# Substitutions in an antibody Fv modelled against a DUF4288 protein

The target was a bacterial DUF4288 domain-containing protein: MQQNFYIAVLLYESAADAQDYQPLYEECFILVKAATREEAEKQAIAYAGQPYSYTNEYGEKITWSLKRIVDINKVLDDQLNGVSELYARHFRNYAAYRLFEPHLDGSL

The starting binder was an antibody Fv: VH: EVQLVESGGGLVQPGGSLRLSCATSGFTIKENFMSWVRQAPGKGLVWIGEVIPNDNRTNYTPSLKDQFTISRDNAKNTLYLQMNSLRAEDTAVYYCTRALGGKRAGTSIFFDYWGQGTLVTVSS VL: DIQMTQSPSSLSASVGDRVTITCRASQDIDSYLNWYQQKPGKAPKLLIYYASKLESGVPSRFSGSGSGTDFTFTISSLQPEDIATYYCQQYFSQPTTFGQGTKLEIK

Predicted structure:
Amino acid sequence: MQQNFYIAVLLYESAADAQDYQPLYEECFILVKAATREEAEKQAIAYAGQPYSYTNEYGEKITWSLKRIVDINKVLDDQLNGVSELYARHFRNYAAYRLFEPHLDGSL
Amino acid sequence: EVQLVESGGGLVQPGGSLRLSCATSGFTIKENFMSWVRQAPGKGLVWIGEVIPNDNRTNYTPSLKDQFTISRDNAKNTLYLQMNSLRAEDTAVYYCTRALGGKRAGTSIFFDYWGQGTLVTVSS
Amino acid sequence: DIQMTQSPSSLSASVGDRVTITCRASQDIDSYLNWYQQKPGKAPKLLIYYASKLESGVPSRFSGSGSGTDFTFTISSLQPEDIATYYCQQYFSQPTTFGQGTKLEIK
């Protein structure tokens, strides 16, 4: 069966045992080689694994877990050459994007 | 085609030892999570443990940890289960499995390929 | 260890019936739950992963739902080949654990 490249967009969420903890979110883009979108999704969920925990510098237990697979898109190119488009999405609210994106007006 | 074939099962006396083998083909054992799961007659499934891809580390169900040792031979593409101090309650069909697992968590997540199983009977 | 309790332990149903099996976790496991089918004399086969995702090649009459502690596995229209024992599995924490199984028979 033909193998394709997919980009899966994974959203992780942090949690802590502290009542006032503000969740941190991580958007992760992974390249998956699979025959189908469904197999790529399965591999992405497996990659995410079980919740992962550590103790931060304040003694709090921080747990990261998969919140959502946001998207899975097939990469158009079947071979990755010098310039290859991996992922693209459309949106309409540029003001929200600027406030979200740390490389523009956003902040962590 | 992915194949897993267990062997080495049989009758063993209480207190005895036995080593099971799982010959694999159609994939590279070194690069995959590999697990043993057992099922006593008429009972449910019990995960014994795993070996981690590209690593010699293993994880076990805690109550079984001292009794069982999982290892692999990457050159022979073979997984092993060493069983010691066997008791009647260890009578079961033993399955070799390949699992998909997460690089972030470093453990088996779901078991998508299973062998046919090999029966171990612990009886006087 | 996280205990997984299935209900019922066994059931009989007629071809065409809607079948529902439940699985309860001893603690919140989010959606880190899978379902397996084991036909008599065979190894288990993965059907549902991540609580509700259908494994490739599995008929659409099978479905899963739930999160947290309560999970449901459904066969929308029972077929003769669905005679099997069904198991849930949590992978929220080590060690991964299975439910005790639900044996499904055809009337």

The site comprised a helical face around Lys42, Ile45 and Ala46, the following Gly49–Pro51 loop, and neighbouring strand residues including Tyr12 and Glu26. Binder residues are labelled HC (heavy chain) or LC (light chain) and numbered sequentially along each chain; unlabelled residues are the target's. All structures and binding outcomes were computed rather than measured. Each design was built on, and compared with, the best so far, termed the working design.

## HC L100Y and HC G102R

HC Leu100 lay against Lys42 and Ala46, and HC Gly102 formed a backbone hydrogen bond with Ala46. Predicted binding after both substitutions was much weaker. No reliable complex emerged, possibly because bulkier side chains could not fit so near the helix.

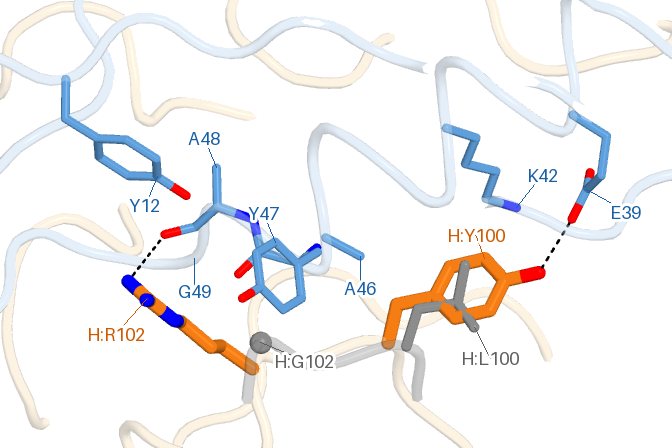
HC L100Y and HC G102R near Lys42, Ala46 and Tyr47, with old side chains gray, new ones orange and target residues blue. Here and below, any dashes link polar atoms that lie close in one sampled model; the text goes by what most predictions agree on, which may be fewer bonds.

## HC F110L and LC Q94Y

HC Phe110 covered Lys42, Ile45 and Ala46, whereas LC Gln94 only grazed Gln50. Judged against the working design, this variant's modelled hold was looser. HC Leu110 merely brushed Lys42, and LC Tyr94 remained peripheral, suggesting that leucine was too small to replace the ring across the helix.

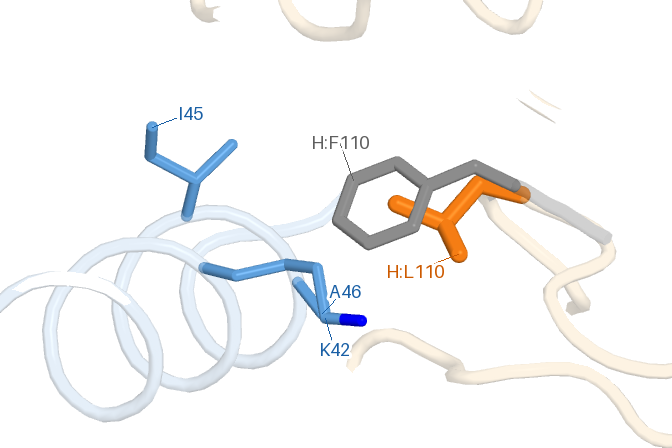
HC F110L beside Lys42, Ile45 and Ala46.

## HC R104Q and HC I109F

HC Arg104 rested on Tyr12 and formed a salt bridge with Glu26; HC Ile109 touched Gly49. The variant was predicted to bind worse. HC Gln104 moved to Tyr52, and HC Phe109 added contact with Gln50. Losing the salt bridge, along with the HC Gly102 hydrogen bond, may have outweighed these gains.

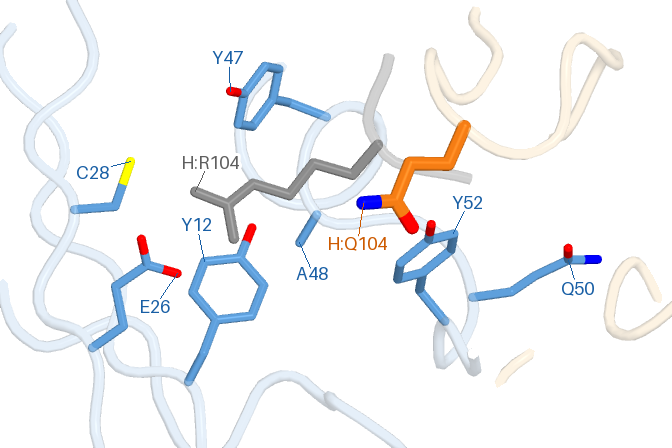
HC R104Q among Tyr12, Glu26 and Tyr52.

## LC Y50F and LC E55W

LC Tyr50 contacted Ile45, and LC Glu55 was salt-bridged to Lys42. With these substitutions, the Fv was expected to bind less strongly. LC Phe50 additionally reached Leu66, but LC Trp55 could only lie against Lys42, which also lost its salt bridge to HC Asp112. Leaving the lysine without either acidic partner was a plausible cause.

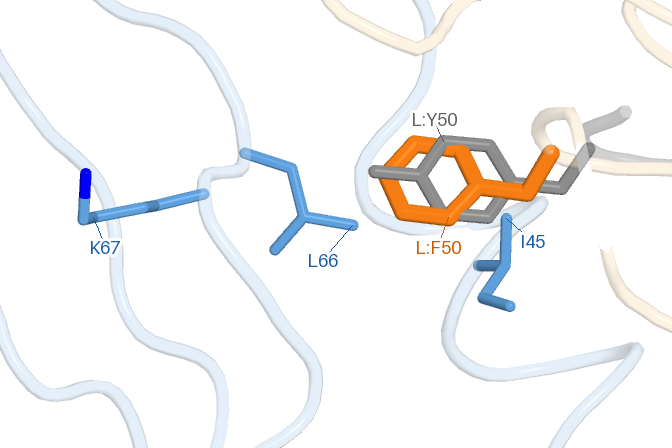
LC Y50F near Ile45 and Leu66.

## HC G101S and LC Y91F

HC Gly101 lightly touched Ala46 and Tyr47, while LC Tyr91 made a hydrogen bond to Gln50 through its backbone. The resulting design was a looser binder in the model. Both new residues made only marginal contact, and the hydrogen bond disappeared. Since phenylalanine has the same backbone, a small positional shift may have been responsible.

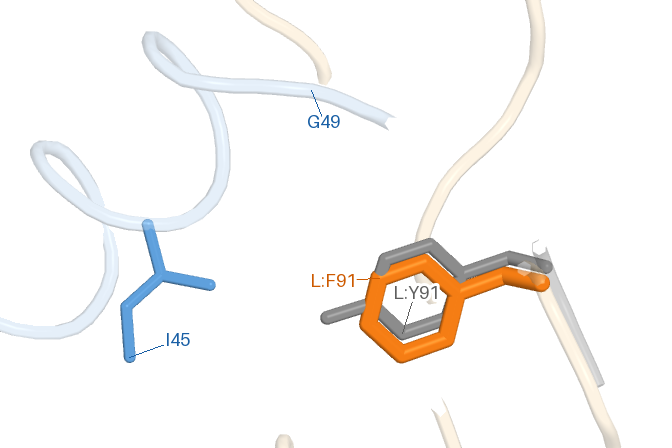
LC Y91F near Ile45 and Gly49.

## HC I109L and LC Y32F

HC Ile109 met Gly49; LC Tyr32 met Pro51 and hydrogen-bonded to the Leu66 backbone. Computed binding strength seemed about level with the working design, which was retained. HC Leu109 added Ala46, while LC Phe32 kept Pro51 but lost the hydrogen bond. Either the changes offset each other or both mattered little.

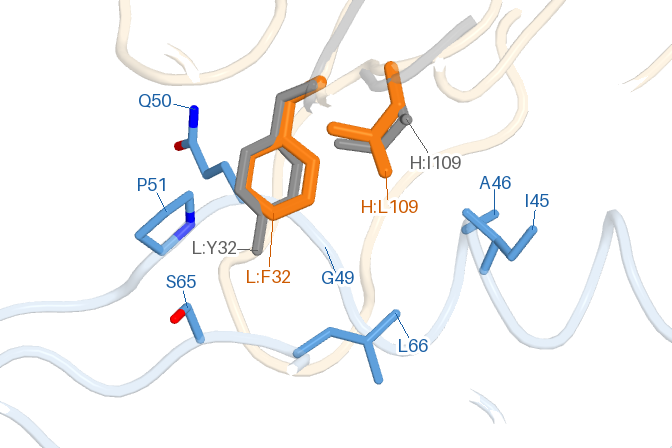
HC I109L and LC Y32F with Ala46, Gly49, Pro51 and Leu66.

## HC R104W and LC F92W

HC Arg104 engaged Tyr12 and Glu26, and LC Phe92 sat on Pro51. Predicted binding after these substitutions was weaker. HC Trp104 nestled among Tyr12, Tyr52 and Trp64, LC Trp92 added Ser65, and HC Lys103 took over the Glu26 salt bridge. However, HC Gly102 lost its hydrogen bond and HC Ala105 left Gln50, suggesting that the extra aromatic contact displaced the HC loop.

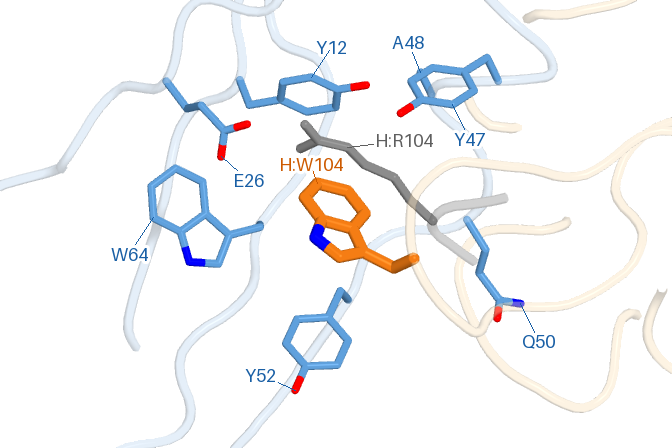
HC R104W among Tyr12, Glu26, Tyr52 and Trp64.

## HC A105T and HC D112E

HC Ala105 touched Gln50, and HC Asp112 paired with Lys42. This variant's modelled hold was firmer, and it became the working design. HC Thr105 stayed on Gln50, while HC Glu112 kept the salt bridge and also packed against Lys42, perhaps helped by its extra methylene. The backbone hydrogen bond to Gln50 passed from LC Tyr91 to LC Phe92.

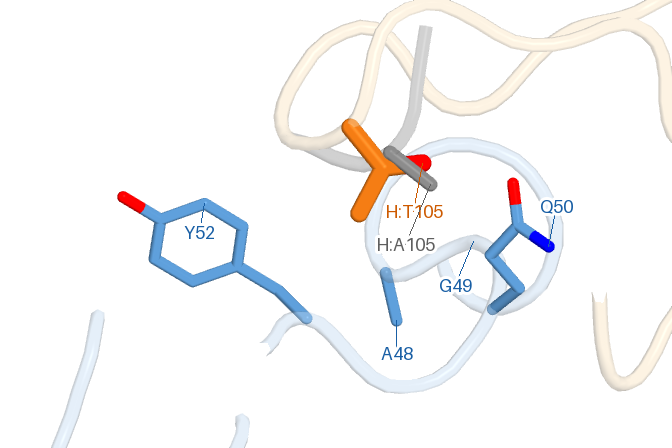
HC A105T near Gln50 and Tyr52.

## HC G102L and LC Y91S

HC Gly102 was hydrogen-bonded to Ala46, and LC Tyr91 now only skimmed Ile45, Gly49 and Gln50. Versus the working design, the variant was predicted to bind far worse. No dependable binding arrangement was found. As with arginine earlier, a side chain at HC 102 may have obstructed the backbone's approach, although the loss of the LC ring could also have contributed.

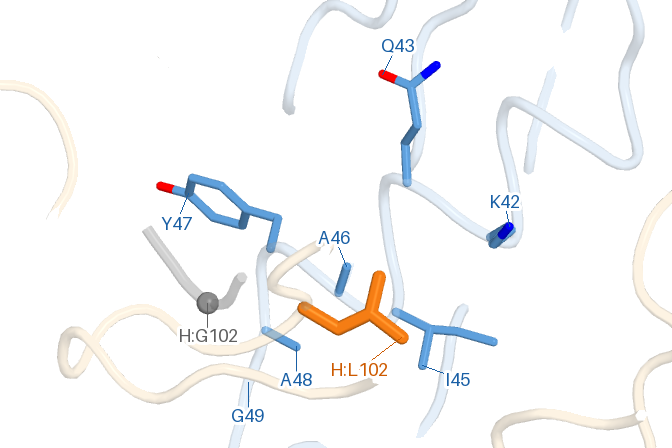
HC G102L laid onto the earlier design's pose, near Ala46 and Tyr47.

## HC R104W and HC T105Y

HC Arg104 contacted Tyr12, Tyr47 and Glu26, and HC Thr105 contacted Gln50. So altered, the Fv was expected to bind about as strongly, and the working design stood. Both rings met Tyr52, HC Trp104 kept Tyr12, and HC Lys103 again paired with Glu26. These contacts may have balanced losses that included the HC Gly102 hydrogen bond. Tryptophan's effect at HC 104 thus appeared to depend on its context.

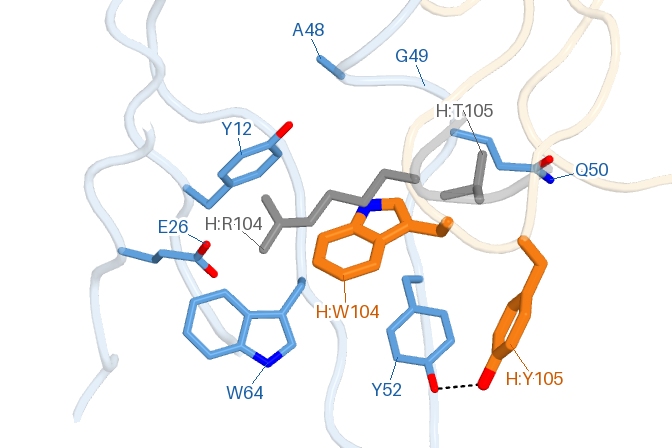
HC R104W and HC T105Y near Tyr12, Glu26, Gln50 and Tyr52.

## HC I109V and LC S31K

HC Ile109 lay on Gly49, whereas LC Ser31 had no persistent target contact. The result was a tighter predicted binder, and both substitutions were carried forward. HC Val109 shifted to Ala46, HC Leu100 gained Gln43, and LC Lys31 made no lasting contact. The smaller valine may have let the loop settle against the helix, despite LC Glu55 approaching the like-charged Glu39.

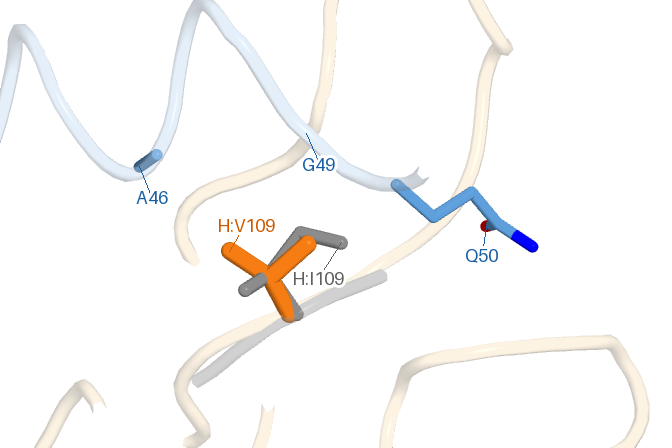
HC I109V near Ala46 and Gly49.

## LC F92Y and LC S93M

LC Phe92 rested on Pro51, its backbone hydrogen-bonded to Gln50, which LC Ser93 only grazed. Computed binding strength seemed essentially unchanged, so neither substitution was kept. The new residues reproduced these contacts, suggesting that the added hydroxyl and longer side chain found little to engage.

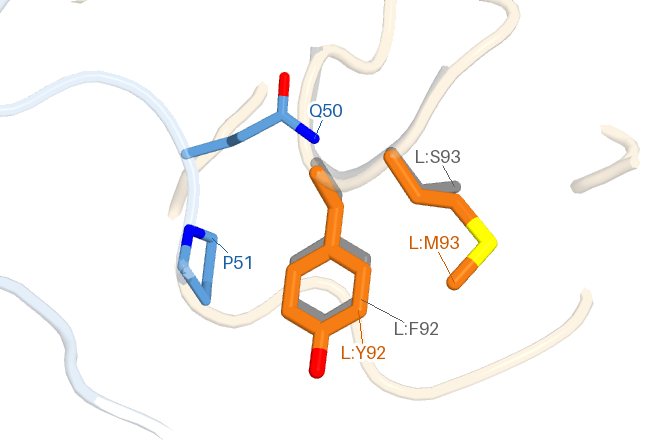
LC F92Y and LC S93M beside Gln50 and Pro51.

## HC E31D and LC Y91W

HC Glu31 had no stable target contact, and LC Tyr91 only skimmed Ile45, Gly49 and Gln50. Predicted binding after these substitutions was stronger, and this became the working design. LC Trp91 packed against all three residues, while HC Asp31 remained unengaged. The larger indole probably filled space that tyrosine had left open, although it was not tested alone.

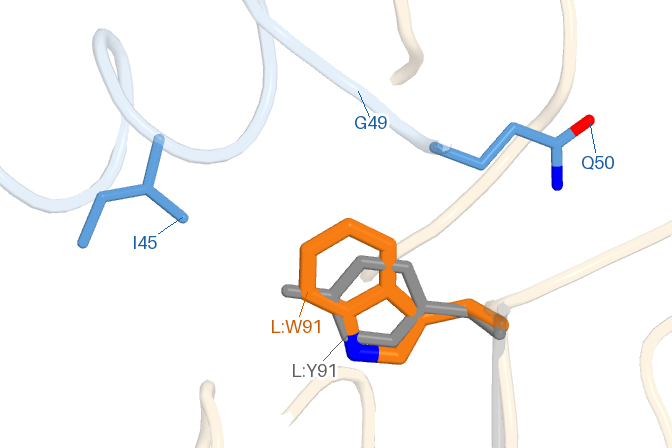
LC Y91W with Ile45, Gly49 and Gln50.

## HC L100K and HC G101N

HC Leu100 spanned Lys42, Gln43 and Ala46; HC Gly101 brushed Ala46 and Tyr47. Judged against the working design, the variant's modelled hold was far looser. HC Lys100 retained only Ala46, and HC Asn101 added nothing. Lost hydrophobic packing and a positive charge near Lys42 were plausible causes.

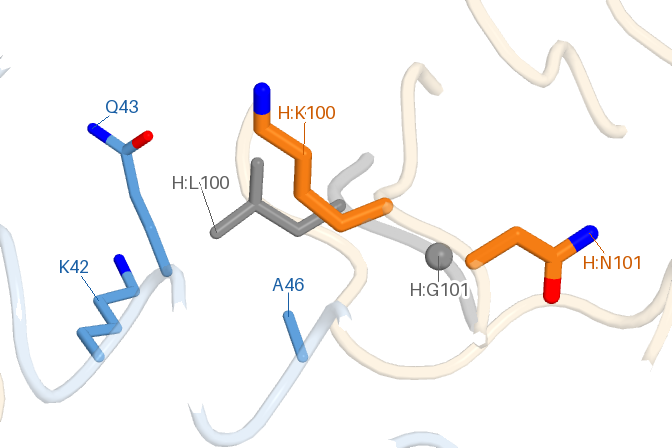
HC L100K and HC G101N near Lys42, Gln43 and Ala46.

## HC L100T and HC T105E

HC Leu100 covered Lys42, Gln43 and Ala46, and HC Thr105 now touched both Gln50 and Tyr52. The variant was predicted to bind far worse. HC Thr100 kept only Ala46, HC Glu105 kept only Tyr52, and HC Val109 left Ala46. Threonine was probably too short to span the helix, though the glutamate may have shared responsibility.

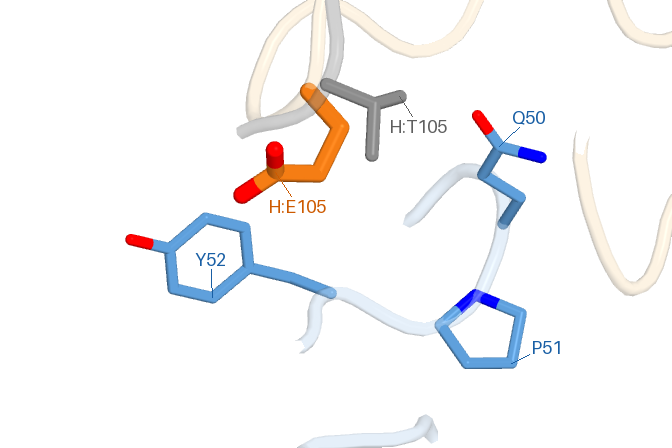
HC T105E near Gln50 and Tyr52.

## The final design and the preferences of the site

The best design carried HC E31D, A105T, I109V and D112E with LC S31K and Y91W, and was predicted to bind far better than the starting Fv.

Its sequence was: VH: EVQLVESGGGLVQPGGSLRLSCATSGFTIKDNFMSWVRQAPGKGLVWIGEVIPNDNRTNYTPSLKDQFTISRDNAKNTLYLQMNSLRAEDTAVYYCTRALGGKRTGTSVFFEYWGQGTLVTVSS VL: DIQMTQSPSSLSASVGDRVTITCRASQDIDKYLNWYQQKPGKAPKLLIYYASKLESGVPSRFSGSGSGTDFTFTISSLQPEDIATYYCQQWFSQPTTFGQGTKLEIK

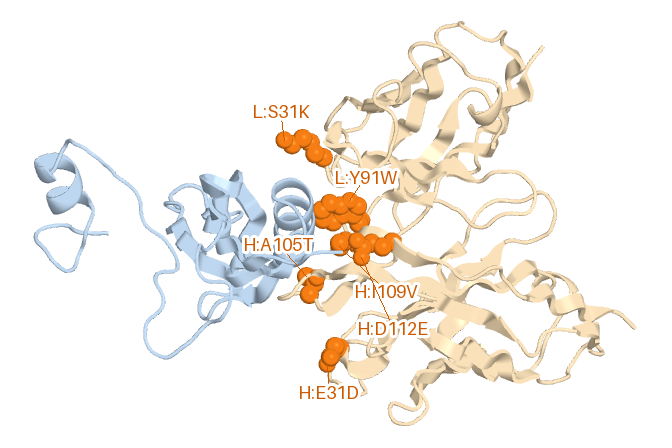
The final complex, with the target pale blue, the binder pale orange and side chains differing from the start as orange spheres.

Substitutions were always paired, so individual preferences remained inferences. On the helix, the predictions favoured close hydrophobic packing: leucine at HC 100, phenylalanine at HC 110 and a compact valine at HC 109, with glycine at HC 102 allowing a backbone hydrogen bond to Ala46. Around Gly49–Pro51 they favoured tryptophan at LC 91, aromatic rings at LC 32 and LC 92, and threonine at HC 105. They also favoured complementary charges, with glutamates at HC 112 and LC 55 for Lys42, and a basic residue, here HC Arg104, for Glu26.

The predictions disfavoured replacing HC Leu100, adding side chains at HC 101 or HC 102, shrinking HC Phe110, and depriving Lys42 of its acidic partners. Aromatic bulk at HC 104, which came at the expense of the Ala46 hydrogen bond, brought no predicted gain.